# Shaping a nanobody to a sheet with charged borders

A β-sheet face is an awkward thing to bind. It offers little depth in which to bury a side chain, and here its valines and threonine lie close to glutamates, lysines and arginine. A binder must cover the nonpolar surface without stranding a charge away from water. The target is a cytosolic fatty-acid binding protein domain from Cyclophyllidea, an order of tapeworms, and the binder is a nanobody.

Target sequence: MDGFLGTWKMVSSEGFDQVMIRLGVDYLTRKTGNAIKPVIKIERHPDLPDTFTLQTINTFRSTLVQFKLGEPFLETTVDGRKVKTVITLEKSEHGGSWILRQCQVGDKVADIERRLVGSNEMHVVRSQ

Starting nanobody: EVQLVESGGGLVQAGGSLRLSCVASGISSGLGLIAWYRQPPGNERDWVATILRGFTFYADSVKGRFTVSRDNAKNTLYLQMNSLEPEDTATYYCWDFRHAIWGQGTLVTVSS

Here is the predicted structure of the unmutated complex.
């Protein structure tokens, strides 16, 4: 987790169109909204051992989850879905870069991969 | 279709060991995110451990006593349970996160 701690700019994102449609974001705003990169903050909880926070801040909404790696928890997503979520850390098969993975299980299963790019940037891919 | 089948449960004395198996069928060999849960008699299912590829995570109550391992050739997950206590008595289940399915469970009884 140490490498993921900090404040990150999301320089690329994929697979979030359906989430934005459910939030009522129109087509033109979705295209320009994807170009307005959210800030992602990952911090160690100051009081609880092995506990972290993941905060996403964008023009429309801010979300925060508190988690321990590998331990499932209940999450309300930014678009209001109630899901069973687990966040894990894994190493990529192809070059040893780390992936922070968030799996959300509701009516459908969504998988969010987060990879560090450069010194303060993050690539985020959502698949469903 | 995806199926999970647990086995290896039984009666064991406190301080003993058991090894549970979870055989998966119908799952592609991609990213496997699977957890072990247990349901003590009259209680809800509690999380025990999670495995993603080769990365493992454990509940505090089993840390140091339980070990999850994987045999990719047999598409099988194992739960090695050592230093068993009566509080470990439960029906043990596999859960596949991506397919949102449970196995049928295998009963472990730890007698004092």
């Amino acid at each position: 987790m140490d490498g993921f701690l900090g404040t990150w700019k999301m320089v690329s994102s994929e697979g979030f169109d359906q989430v934005m449609i459910r939030l009522g974001v129109d087509y033109l705003t979705r295209k320009t909204g994807n170009a307005i990169k959210p800030v992602i903050k990952i911090e160690r909880h100051p009081d609880l051992p092995d506990t972290f926070t993941l905060q996403t801040i964008n023009t429309f909404r801010s979300t925060l989850v508190q988690f321990k790696l590998g331990e499932p928890f209940l999450e309300t997503t930014v678009d209001g879905r109630k899901v069973k979520t687990v966040i894990t850390l894994e190493k990529s098969e192809h070059g040893g870069s780390w992936i922070l993975r968030q799996c959300q299980v509701g009516d459908k299963v969504a998988d969010i991969e987060r990879r560090l790019v450069g010194s303060n940037e993050m690539h985020v891919v959502r698949s469903q | 279709e995806v199926q999970l089948v647990e086995s290896g449960g039984g009666l064991v004395q406190a301080g003993g060991s058991l090894r549970l198996s979870c055989v998966a069928s119908g799952i592609s060999s991609g990213l496997g995110l699977i957890a072990w849960y247990r349901q003590p008699p009259g209680n809800e299912r509690d999380w025990v451990a999670t495995i993603l590829r080769g990365f493992t995570f454990y509940a505090d109550s089993v840390k140091g006593r339980f070990t999850v391992s994987r045999d990719n050739a047999k598409n099988t997950l194992y739960l090695q349970m050592n230093s068993l206590e009566p509080e470990d008595t439960a029906t043990y289940y596999c859960w596949d996160f991506r397919h949102a399915i449970w196995g049928q469970g295998t009963l472990v009884t730890v007698s004092s």

Residues are numbered sequentially along each chain, not by an antibody scheme. All structures here are computed, and each effect comes from comparing predicted interfaces, with nothing measured. Every variant is built on the best design so far, called the incumbent, and judged against it.

## Nonpolar contacts from the CDRs

It would seem that L33->Y, in CDR1, leaves predicted affinity lower. The binder's L33 rests against the target's V86 and C103, and with tyrosine the complex has no reliable placement. A rigid ring with a hydroxyl may be too bulky for space that a leucine fills.

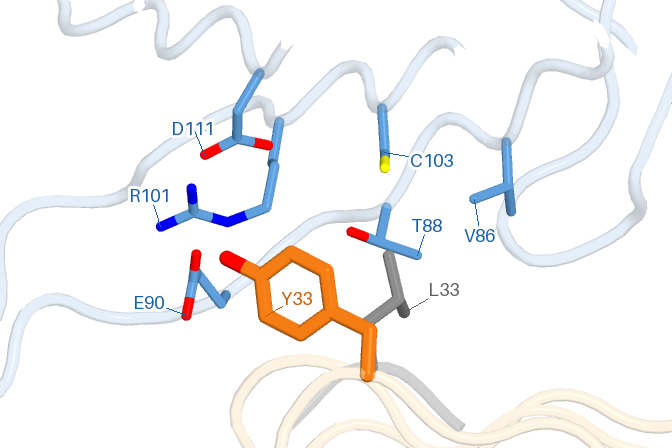
L33->Y laid onto the earlier pose near the target's V86 and C103, with the old side chain gray, the new one orange and target residues blue. Dashes in these pictures mark polar contacts in a single prediction; the description keeps to bonds found in a majority of the models.

Should F97->V be made in CDR3, recognition is expected to deteriorate. The binder's F97 covers a nonpolar patch formed by the target's P72, V86 and V105. Valine keeps the greasy character, but no dependable pose emerges, perhaps because it is too short to reach across the patch.

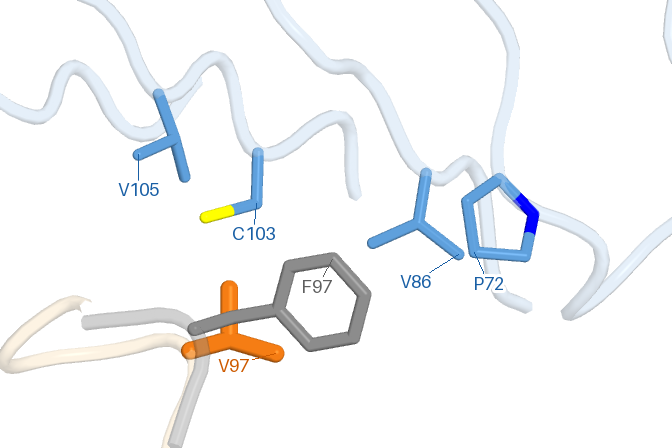
F97->V laid onto the earlier pose, with the target's P72, V86 and V105.

The way I see it, F57->D in CDR2 is a large loss for predicted binding. The phenylalanine lies on the target's L69, G70 and T88, where a loop meets the sheet, and the aspartate variant cannot be placed with confidence. Glycine has no side chain, so it leaves a flat surface for a ring to cover. A carboxylate would probably give up water there and find no positive partner.

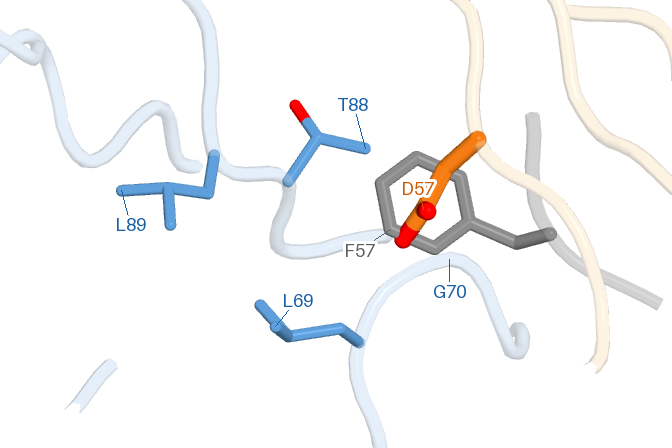
F57->D beside the target's L69, G70 and T88.

It would seem that F97->H leaves modelled affinity much lower. The contacts with the target's P72, V86 and V105 give way to an uncertain pose. Histidine keeps a flat ring, but its nitrogens need hydrogen bonds that proline and valine side chains cannot supply, which may be the difficulty. The starting design remains the incumbent.

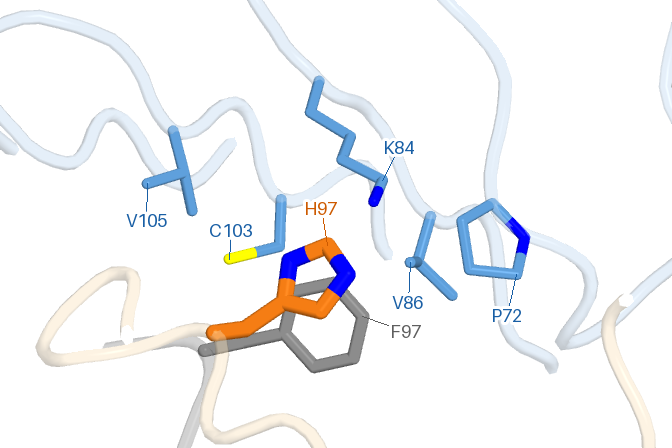
F97->H with the target's P72, K84, V86 and V105.

## CDR2 and the charged border

Should L52->V be made, recognition is predicted to improve greatly. This CDR2 residue touches the target's T88 and E90 both before and after, so the contacts alone do not explain the gain. Valine is shorter and has fewer conformations, and it may let the loop settle more comfortably against the strand. V52 is carried forward in the new incumbent.

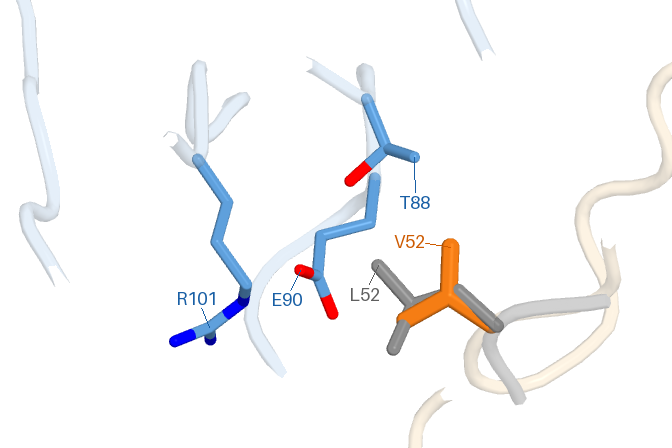
L52->V against the target's T88 and E90.

The way I see it, F55->W is a non-event for predicted binding. Either ring at this CDR2 position lies against the target's E90, K91 and W98. Glutamate and lysine have methylene groups that a ring can lean on, but the larger indole finds no new partner. The incumbent keeps F55.

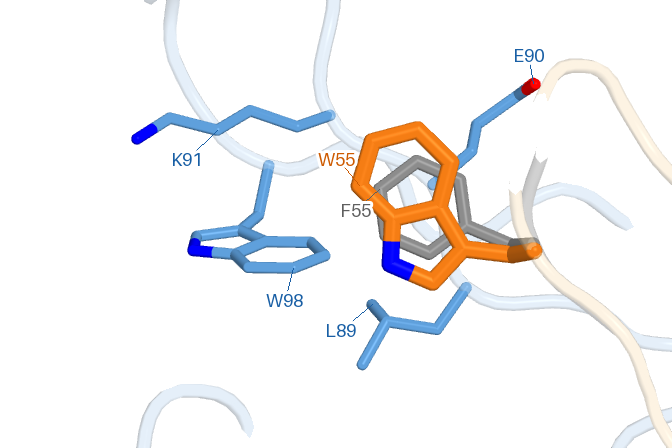
F55->W near the target's E90, K91 and W98.

It would seem that R98->D, in CDR3, leaves computed affinity far lower. The binder's arginine forms a salt bridge with the target's D111, although it also sits near the positive R101. Aspartate pairs with R101 instead, which looks like a fair trade on paper. The result suggests that salt bridges are not interchangeable: the link to D111, or arginine's long reach, may be worth more than the new pair.

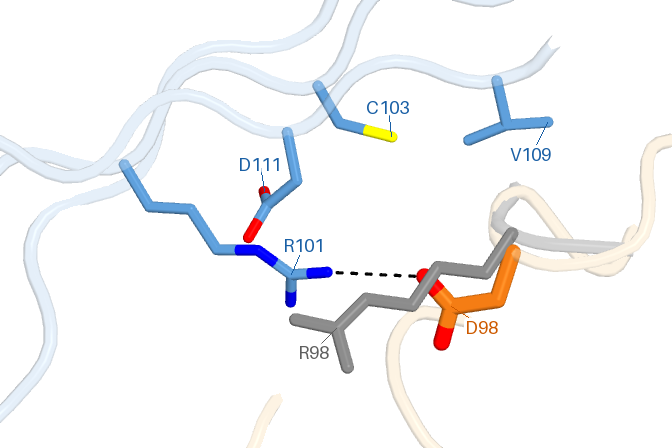
R98->D with the target's R101 and D111.

Should T50->S be made, recognition is expected to deteriorate sharply. The binder's T50, in CDR2, hydrogen-bonds to the backbone of the target's G70 and also fits against that residue. Serine retains the hydroxyl, yet the pose becomes unreliable. Threonine's methyl group plausibly fills a small gap and holds the hydroxyl in the direction the bond needs.

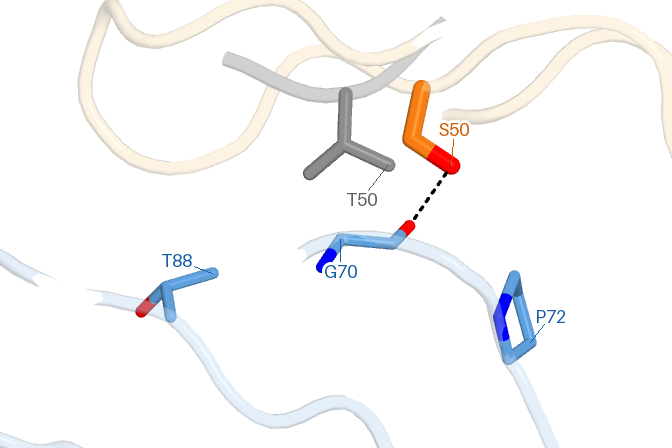
T50->S beside the target's G70 and P72.

The way I see it, F55->L makes no real difference to predicted binding. Leucine gives up the target's E90 and K91, keeps W98 and picks up L89, while the binder's R53 is no longer close to the target's R101. Taken with the tryptophan variant, this suggests that position 55 accepts sizeable hydrophobic side chains of quite different shapes. F55 again stays.

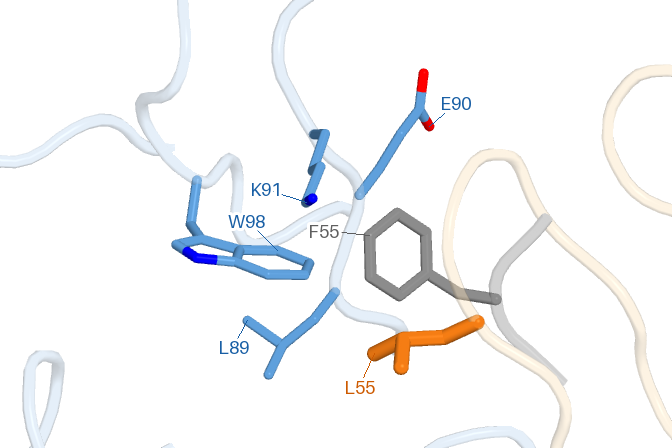
F55->L among the target's L89, E90, K91 and W98.

It would seem that R53->L, in CDR2, leaves predicted affinity much lower. The binder's R53 lies along the target's E90 and forms a salt bridge with it, despite the like charge of the target's R101 nearby. Leucine removes both attraction and repulsion, and no trustworthy pose remains. The attraction probably matters more.

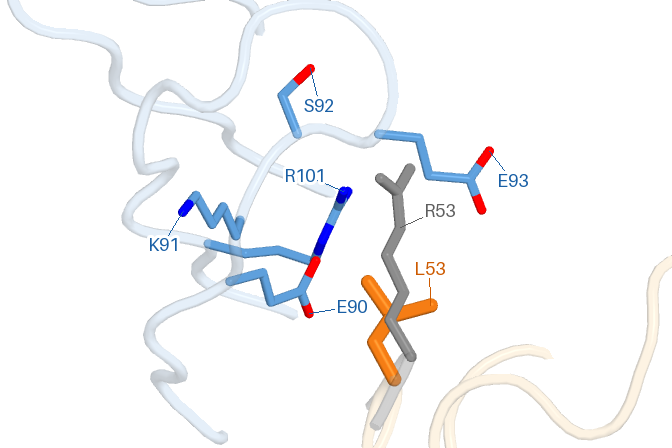
R53->L near the target's E90, E93 and R101.

Should R98->N be made, modelled recognition will deteriorate markedly. Asparagine escapes the like charge of the target's R101, but it loses the salt bridge to D111 and only grazes V109. Both replacements at position 98 are shorter than arginine and both forfeit D111, so relieving the repulsion appears to be poor compensation in this incumbent.

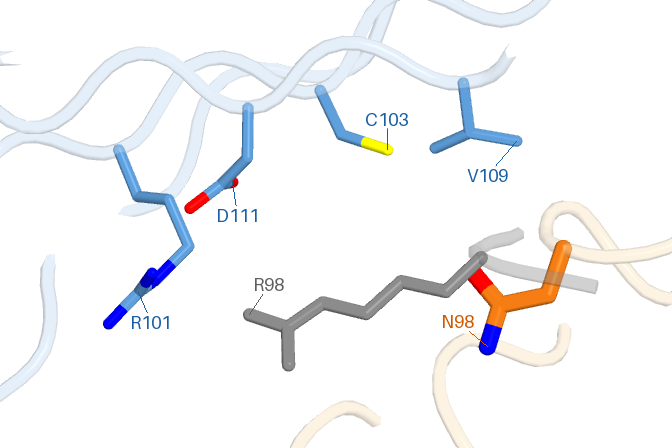
R98->N with the target's R101, V109 and D111.

## The sheet face around V86 and T88

The way I see it, F97->S is a heavy loss for predicted binding. Where phenylalanine spans the target's P72, V86 and V105, serine yields no settled pose. Being both small and polar, it would be likely to leave that patch uncovered.

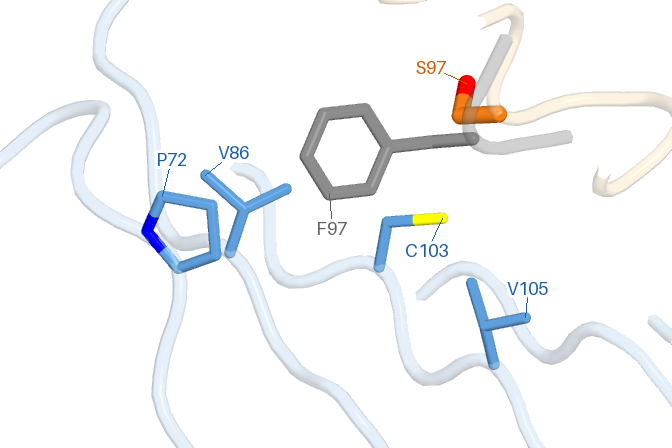
F97->S laid onto the earlier pose, with the target's P72, V86 and V105.

It would seem that F97->L leaves predicted affinity higher. Leucine keeps the target's V86 and V105 and exchanges P72 for K84, and the whole pose shifts. The binder's W95 now takes up P72, R53 lies against the target's R101, and R98 moves clear of that same positive charge. Meanwhile the binder's V52 loses touch with E90, and its F55 with W98.

Position 97 evidently does not require a ring. Leucine is longer than valine and lacks the polarity of histidine and serine, so reach and nonpolar character together would account for the series. Some of the gain may come from the rearranged neighbours. L97 joins V52 in the incumbent.

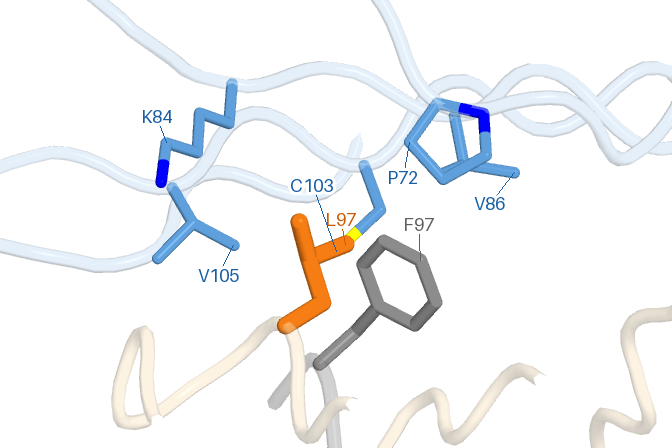
F97->L against the target's P72, K84, V86 and V105.

Should F57->Y be made, recognition is predicted to deteriorate. Tyrosine preserves the contacts with the target's L69, G70 and T88 and adds a hydrogen bond to the backbone of L89, so the contacts give no obvious reason for the loss. The new bond may not repay the cost of taking the hydroxyl out of water. As with aspartate, added polarity at position 57 brings no benefit.

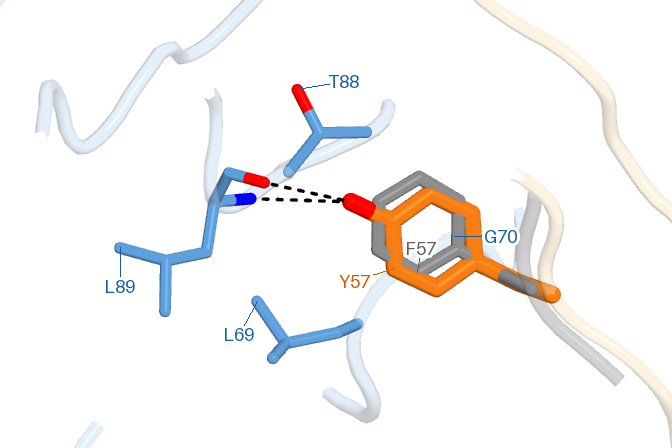
F57->Y with the target's L69, G70, T88 and L89.

The way I see it, R53->K is a major loss for computed binding. Lysine still touches the target's E90 but forms no salt bridge, and it stays near the charge of R101 without arginine's close fit against that residue. The binder's F55 regains the target's W98, which does not make up the difference. Since leucine also fares badly, the position seems to need arginine's broad guanidinium group, which can pair with a carboxylate and lie flat against a neighbour.

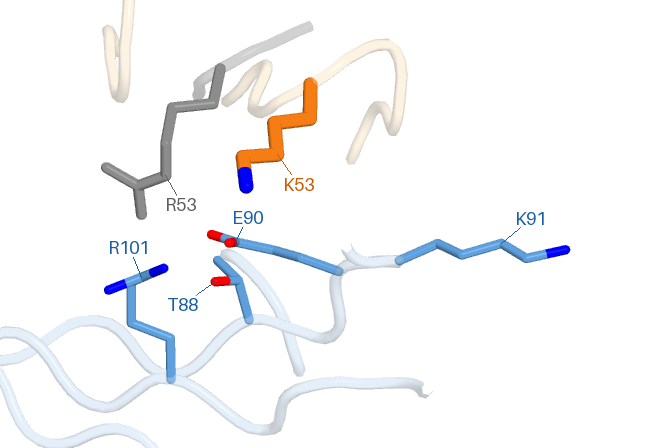
R53->K between the target's E90 and R101.

It would seem that L33->Y, now made alongside V52 and L97, again leaves predicted affinity lower. This time there is a pose to inspect, and tyrosine trades the target's V86 for C103. The binder's V52 moves from T88 to V86, L97 gains P72 and R98 gains V109, but T50 loses its packing against G70 and F55 leaves K91. The larger side chain appears to push CDR2 out of its seat, so L33 stays.

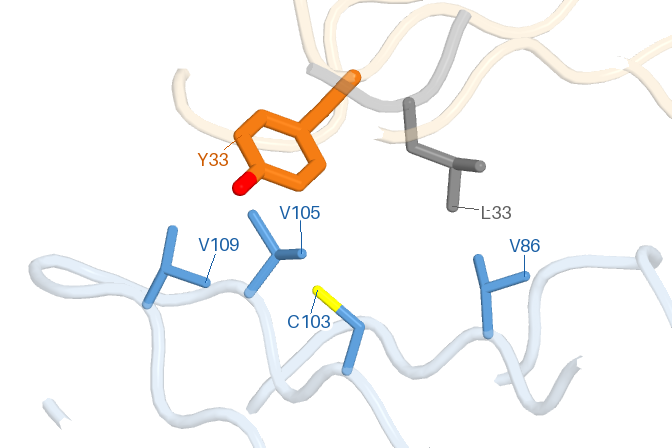
L33->Y near the target's V86 and C103.

## The interface as a whole

The best design overall carries L52->V/F97->L. It is predicted to bind far better than the starting nanobody, although confidence in its interface is only moderate.

Final nanobody: EVQLVESGGGLVQAGGSLRLSCVASGISSGLGLIAWYRQPPGNERDWVATIVRGFTFYADSVKGRFTVSRDNAKNTLYLQMNSLEPEDTATYYCWDLRHAIWGQGTLVTVSS

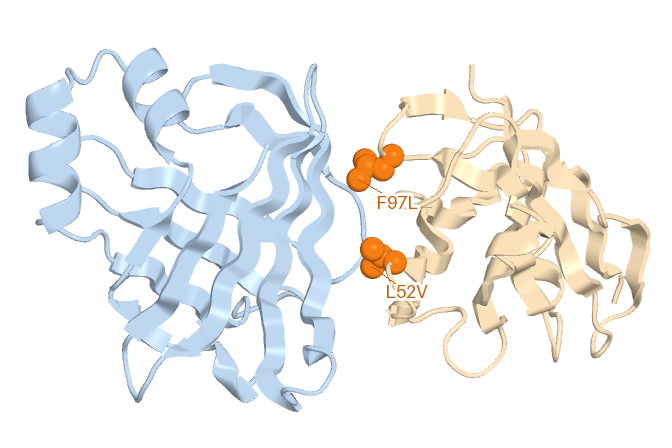
The final complex, with the target pale blue, the binder pale orange and the changed side chains, V52 and L97, as orange spheres.

The predictions favor aliphatic side chains of well-matched size on the target's sheet: leucine at binder position 33 over V86, valine at 52 over T88, and leucine at 97 across K84, V86 and V105. On the target's loop from L69 to P72, they favor phenylalanine at 57 and threonine at 50, with its hydrogen bond to G70. The binder's Y37, W47 and W95 also cover P72, and its K63 pairs with the target's D50, though none of these is varied here.

At the charged border, the predictions favor arginine at 53 to pair with the target's E90. They also favor arginine at 98, a preference tested only before the pose shifts, when it pairs with D111. Position 55 accepts phenylalanine, tryptophan or leucine about equally. The changes to avoid, as modelled, are tyrosine at 33, short or polar residues at 97, added polarity at 57, serine at 50, and giving up either arginine merely to escape a nearby positive charge.